Scientist: The target is a DUF4351 domain-containing protein from Polyangiaceae, possibly just one domain of it, and the binder is a 69-residue minibinder.

Target sequence: MMKGYEYQSDFAKKYVAQGRQEGERAILLRQLRARFGDLPDAAVARVEAAETAALERWAERVLSANTLADVLDEPS

Starting design: MSRREEAEEIIRRVIRIFLNIQYFVYYSLRRLIERNGGSEGGKRLLRRIMDFLFSIFLRIVRALKRALS

This is the structural model for those sequences.
């Protein structure tokens, strides 16, 4: 399984990163709805605004968490 | 590292593998659909494939947690 960055031109890297982030949001929202039903508008807004690191953390949690809060909570 | 911590690490690694497979499949199929005009039938098929993968991954993770707990 590939991890980290591959050698690519700057343009190709930017295009791939934008497409990946968009895909991560779409997948995560669908998975959250599949597990937890209709989502609060605040939860949707958080996912729509999130950066890749947060999206990947939440995506890992959606497979193992029991509640929506368990997915989206961050330690403070 | 305790045995509980080792079990949690194994589960985390399995989840990371599933995540990478999921995104690879999504990205590859989405590009194919977009190259073919972005048909609605293709988009619906992609969604069904991703839902199927998620259901399998969820079942495996739950079974693994039960086995290692």
């Amino acid at each position: 399984m590939m991890k980290g960055y591959e050698y690519q031109s700057d343009f190709a890297k930017k295009y791939v990163a934008q497409g990946r982030q968009e895909g991560e949001r779409a997948i995560l929202l669908r998975q959250l709805r599949a597990r937890f039903g209709d989502l609060p508008d605040a939860a949707v807004a958080r996912v729509e605004a999130a950066e890749t690191a947060a999206l990947e953390r939440w995506a890992e949690r959606v497979l193992s968490a029991n509640t929506l809060a368990d997915v989206l909570d961050e330690p403070s | 590292m305790s045995r509980r911590e080792e079990a949690e690490e194994i589960i985390r690694r399995v989840i990371r593998i599933f995540l990478n497979i999921q995104y690879f499949v999504y990205y590859s199929l989405r590009r194919l659909i977009e190259r073919n005009g972005g048909s609605e039938g293709g988009k619906r098929l992609l969604r069904r494939i991703m839902d199927f993968l998620f259901s399998i991954f969820l079942r495996i993770v739950r079974a693994l947690k039960r086995a290692l707990s």

How does the binder sit?

Colleague: It lays two helices against a helical surface of the target. On the first, binder I15, R16 and L19 cover the patch around target A59, E60 and L63, while binder Q22, Y23 and Y26 gather around target I27. On the second, binder D51 pairs with target R30, and binder F54, L58 and V61 meet target L63. All structures here are predicted, and every outcome is computed from their interfaces rather than measured.

Scientist: What does M50N, on the second helix, do?

Colleague: It gives a large predicted loss. Binder M50 only grazes target I27, and with asparagine the complex cannot be modelled reliably. So light a contact hardly explains the result, though asparagine's poor fit in helices may contribute.

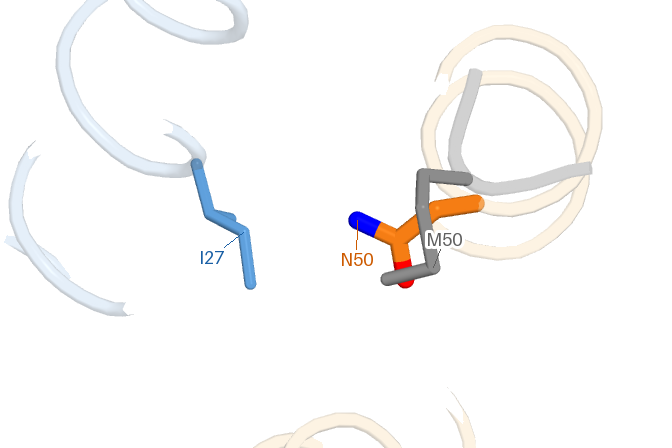
M50N overlaid on the earlier pose near target I27, with the old side chain gray, the new one orange and target residues blue. These views use one predicted model apiece and draw its polar contacts as dashes; the text counts only contacts that most of the models share.

Scientist: And I15L, on the first helix?

Colleague: Predicted affinity is far lower. The isoleucine rests against target E60 and L63, whereas the leucine variant has no dependable placement. The two side chains are equally large and similarly greasy, so shape may matter, but the contacts don't show how.

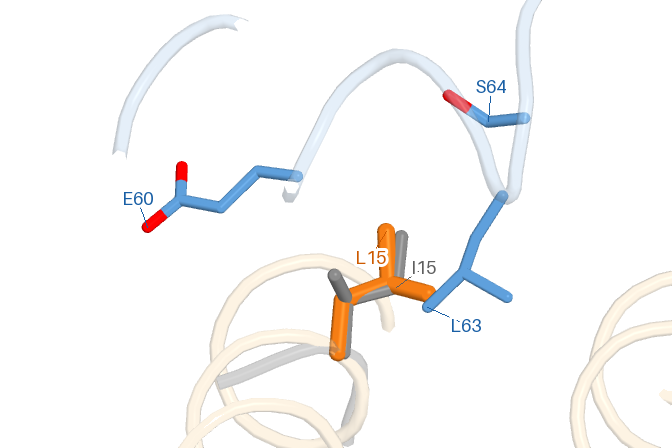
I15L overlaid on the earlier pose, with target E60, L63 and S64.

Scientist: How does K65G fare, near the binder's C-terminus?

Colleague: It is a much poorer predicted binder. The lysine donates a hydrogen bond to the backbone of target S64. Glycine has no side chain to do that and also tends to loosen helices. The variant's position is uncertain, so these possible causes can't be separated.

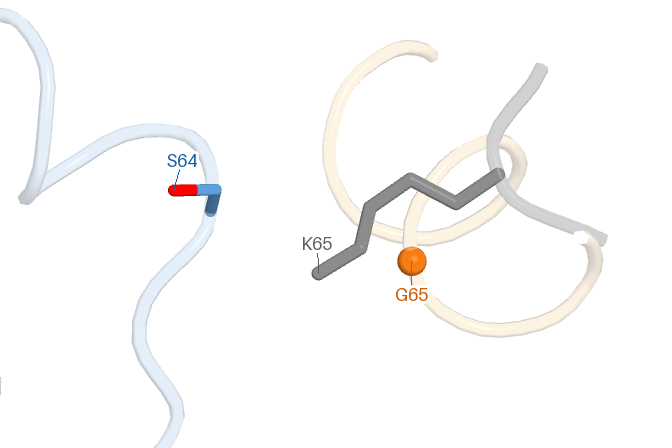
K65G overlaid on the earlier pose beside target S64.

Scientist: What about Y23L, on the first helix?

Colleague: That is a predicted loss. The tyrosine lies across target E24 and I27, and with leucine no clear arrangement emerges. A broad ring probably covers this surface better than a shorter, branched side chain.

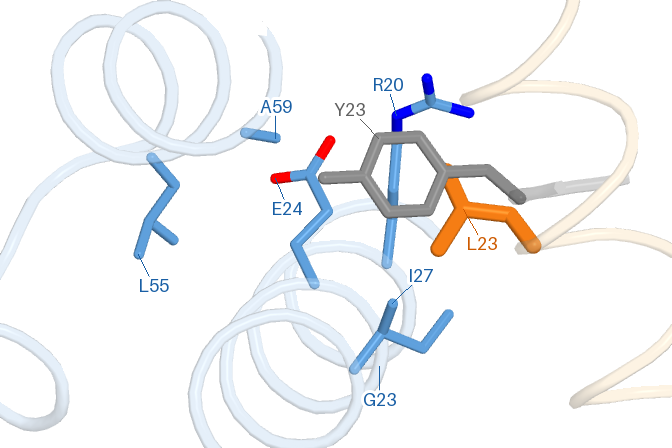
Y23L with target R20, G23, E24, I27, L55 and A59.

Scientist: What happens with F54V, on the second helix?

Colleague: Predicted affinity is much lower. Binder F54 nestles among target Q31, R35, V62 and L63, linking separate stretches of the target chain. The valine variant finds no convincing fit, presumably because it leaves much of that space empty.

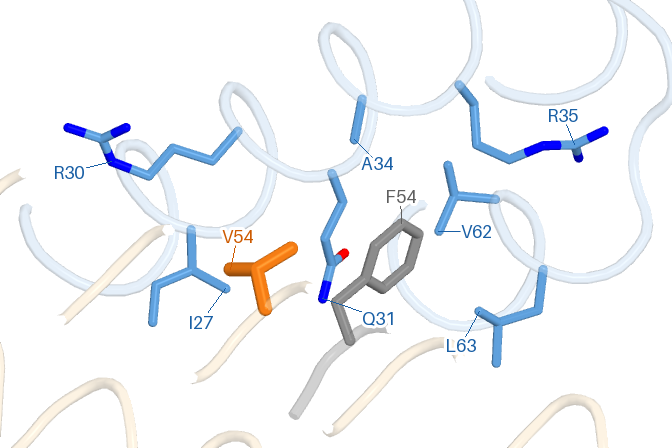
F54V with target I27, R30, Q31, A34, R35, V62 and L63.

Scientist: And R47L, earlier in that helix?

Colleague: This variant is a better predicted binder and becomes the current lead. Binder R47 leans against target R30, putting positive charges close together. Leucine keeps the contact without the charge, so the likely benefit is relief of repulsion, with a nonpolar neighbor for the target arginine's carbon stem.

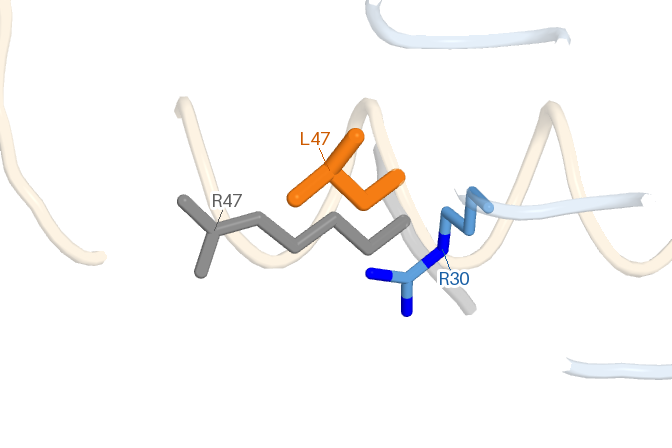
R47L beside target R30.

Scientist: On that background, what does F18E do?

Colleague: It brings a large predicted loss. Binder F18, on the first helix, touches target L63 in the current lead, and the glutamate variant cannot be placed with any certainty. A charged group is probably a poor replacement for a ring against that hydrophobic side chain.

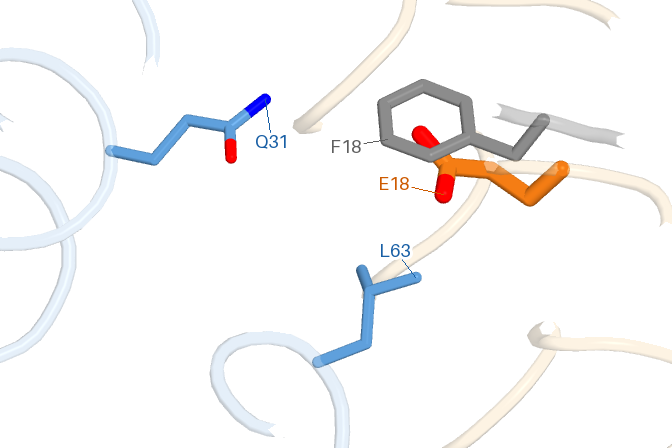
F18E with target Q31 and L63.

Scientist: How about F54R?

Colleague: It is a far poorer predicted binder, with no well-defined complex. Arginine has length, but it would bring positive charge beside target R35 and a polar tip toward V62 and L63. Both plausibly suit the site less than phenylalanine's neutral ring.

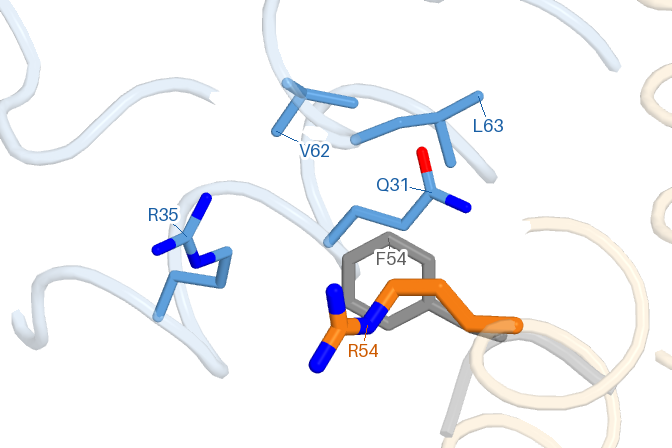
F54R with target Q31, R35, V62 and L63.

Scientist: And F54T?

Colleague: Predicted affinity is far lower, and the docking is unresolved. Threonine is about as small as valine and more polar, so it probably cannot span the gap between target Q31 and L63 as the ring does.

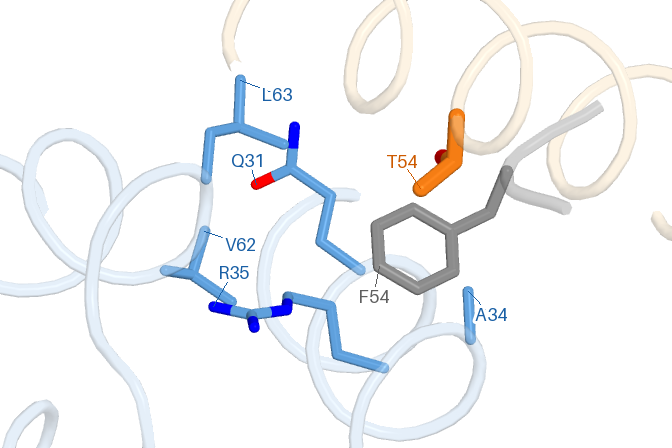
F54T with target Q31, A34, R35, V62 and L63.

Scientist: What comes of Y27F, on the first helix?

Colleague: A predicted gain, so it joins R47L in the current lead. Binder Y27 has no consistent partner, but phenylalanine settles against target R20 and G23. Dropping the hydroxyl may let the ring approach the flat surface that a glycine leaves. Farther away, binder K65 also comes to rest against target S64.

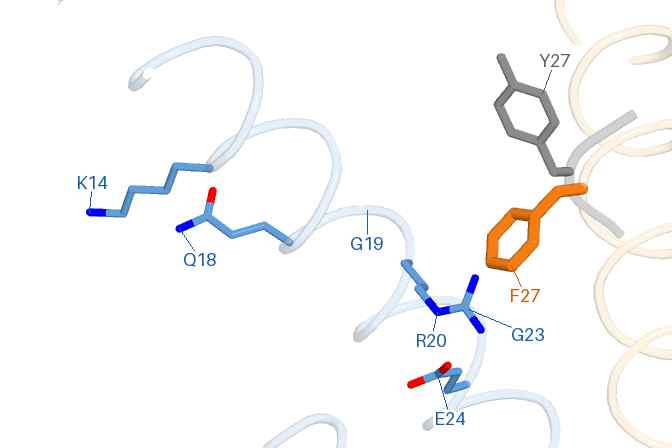
Y27F with target K14, Q18, G19, R20, G23 and E24.

Scientist: What does L19I do, in the same helix?

Colleague: It makes a much poorer predicted binder. Binder L19 fits against target A59 and E60, while the isoleucine variant has no trustworthy placement. Isoleucine branches closer to the backbone, which may put its bulk in the wrong spot.

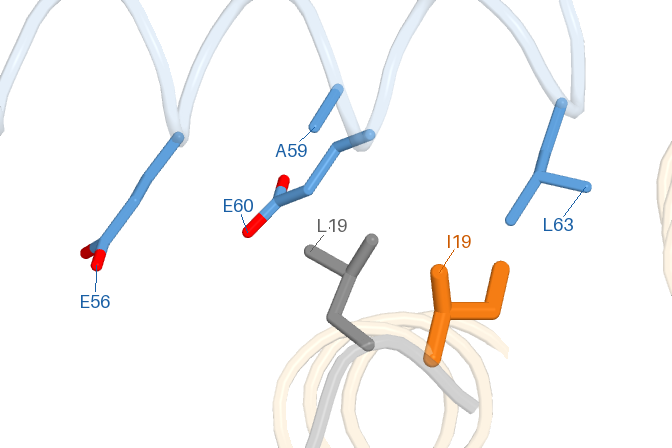
L19I overlaid on the earlier pose, with target E56, A59, E60 and L63.

Scientist: And L19V?

Colleague: The predicted loss is large, and the binding arrangement is unclear. Valine shares isoleucine's early branch and is shorter, so it may also fail to reach target A59 as leucine does.

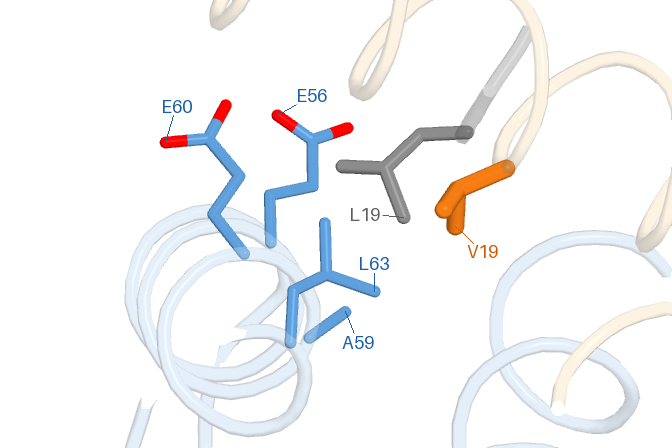
L19V with target E56, A59, E60 and L63.

Scientist: Where does F54L come out?

Colleague: Predicted affinity is much lower than for the current lead. Leucine still touches target Q31, but gives up the ring's contacts with R35, V62 and L63. Together with the other substitutions here, that suggests the site needs phenylalanine's breadth as well as its nonpolar character.

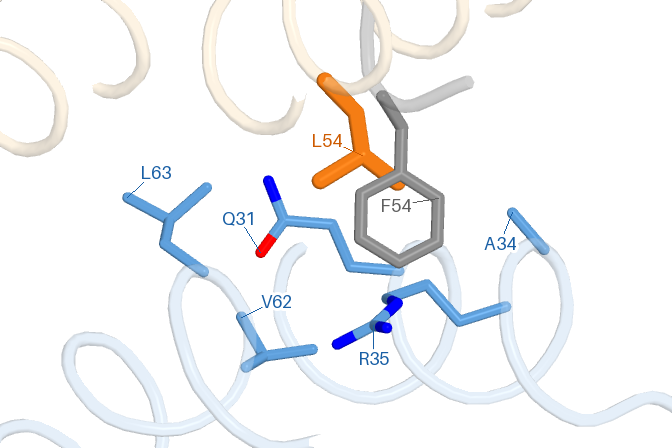
F54L with target Q31, A34, R35, V62 and L63.

Scientist: What about D51G, one turn before it?

Colleague: That variant is a far poorer predicted binder. The aspartate sits against target R30 and forms a salt bridge with it, and with glycine the complex is poorly defined. Losing the charge pair is a likely cause, although a more flexible helix could contribute.

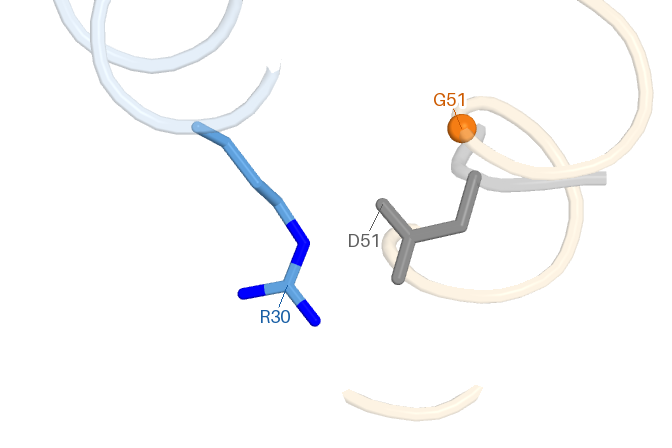
D51G overlaid on the earlier pose beside target R30.

Scientist: How does L19T fare?

Colleague: It gives a large predicted loss, with no reliable fit to replace leucine's against target A59 and E60. Threonine adds polarity, but like isoleucine and valine it branches at the beta carbon. That shared shape, also less comfortable in a helix, is a plausible common cause.

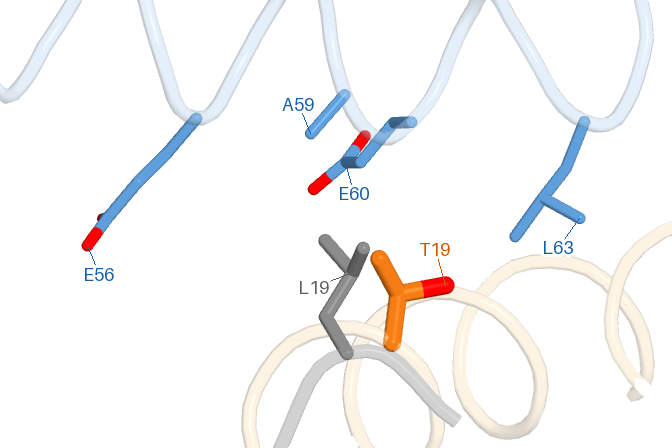
L19T overlaid on the earlier pose, with target E56, A59, E60 and L63.

Scientist: And I15K?

Colleague: Predicted affinity is higher, and the substitution is carried into the current lead. Lysine keeps isoleucine's contacts with target E60 and L63 and adds a hydrogen bond to target S64. Its flexible stem and polar tip seem to serve this mixed surface in a way leucine cannot. Meanwhile, binder K65 loses both its hydrogen bond and its packing with target S64, so those contacts appear dispensable in this variant.

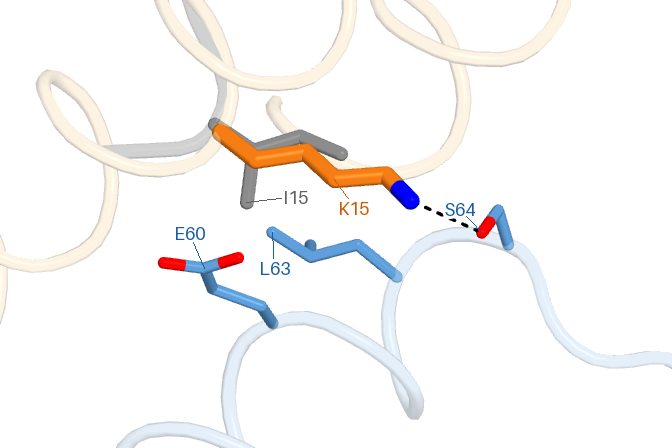
I15K with target E60, L63 and S64.

Scientist: What does F57Y do, on the second helix?

Colleague: The result is a large predicted loss. Binder F57 just brushes target L63, whereas tyrosine presses against it and hydrogen-bonds to its backbone. However, the binder shifts: its F54 leaves target V62, its V61 leaves target L63, and its D51 no longer lies snugly against target R30. The new bond apparently costs more than it offers.

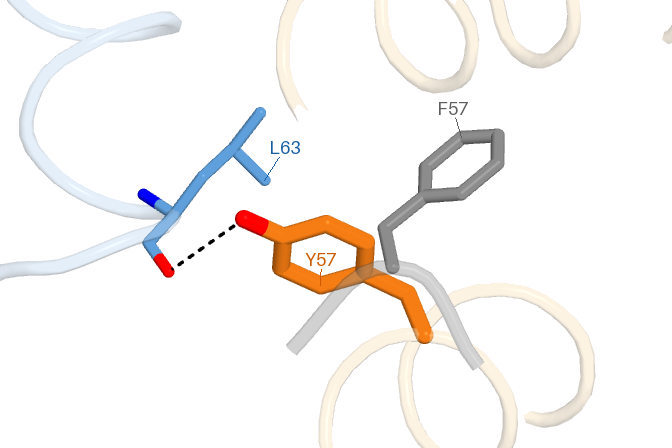
F57Y beside target L63.

Scientist: And R12A, on the first helix?

Colleague: Predicted affinity is about the same, so the current lead keeps its arginine. Either side chain only skims target E60, which suggests that this position adds little to the interface.

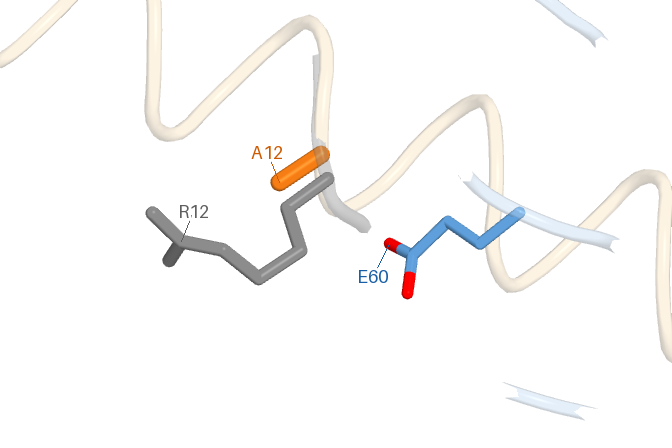
R12A near target E60.

Scientist: Which design is best overall?

Colleague: The one combining I15K, Y27F and R47L. It is a far better predicted binder than the starting design, and its interface is modelled with confidence.

Final design: MSRREEAEEIIRRVKRIFLNIQYFVYFSLRRLIERNGGSEGGKRLLLRIMDFLFSIFLRIVRALKRALS

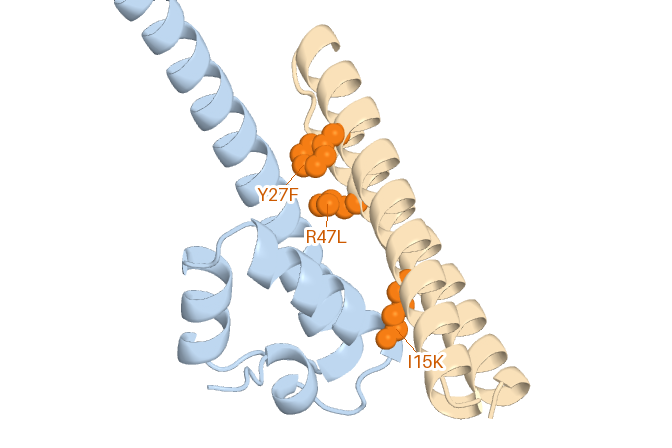
The final complex, with the target pale blue, the binder pale orange and side chains that differ from the start as orange spheres.

Scientist: So what does this target want from a binder?

Colleague: The predictions favor a closely fitted nonpolar center. Binder F54 supplies a broad ring among target Q31, R35, V62 and L63, with binder F18, L58 and V61 also surrounding that leucine. Binder position 19 prefers leucine against target A59 and E60. Aromatic rings suit binder positions 23 and 27, with tyrosine over target E24 and I27 and phenylalanine against target R20 and G23.

Around that center, they favor matched charges and polar groups. Target R30 is best served by aspartate at binder position 51 and neutral leucine at 47. Lysine at binder position 15 reaches target S64, while binder R16 pairs with target E60 and binder Q22 hydrogen-bonds to target Q31, though those last two positions are untested.

On the binder, the predictions argue against smaller or charged residues at 54, beta-branched ones at 19, leucine at 15, glutamate at 18, asparagine at 50 and glycine at 51 or 65. They also disfavor tyrosine at 57, where an added hydrogen bond comes with a shift that disturbs the surrounding fit.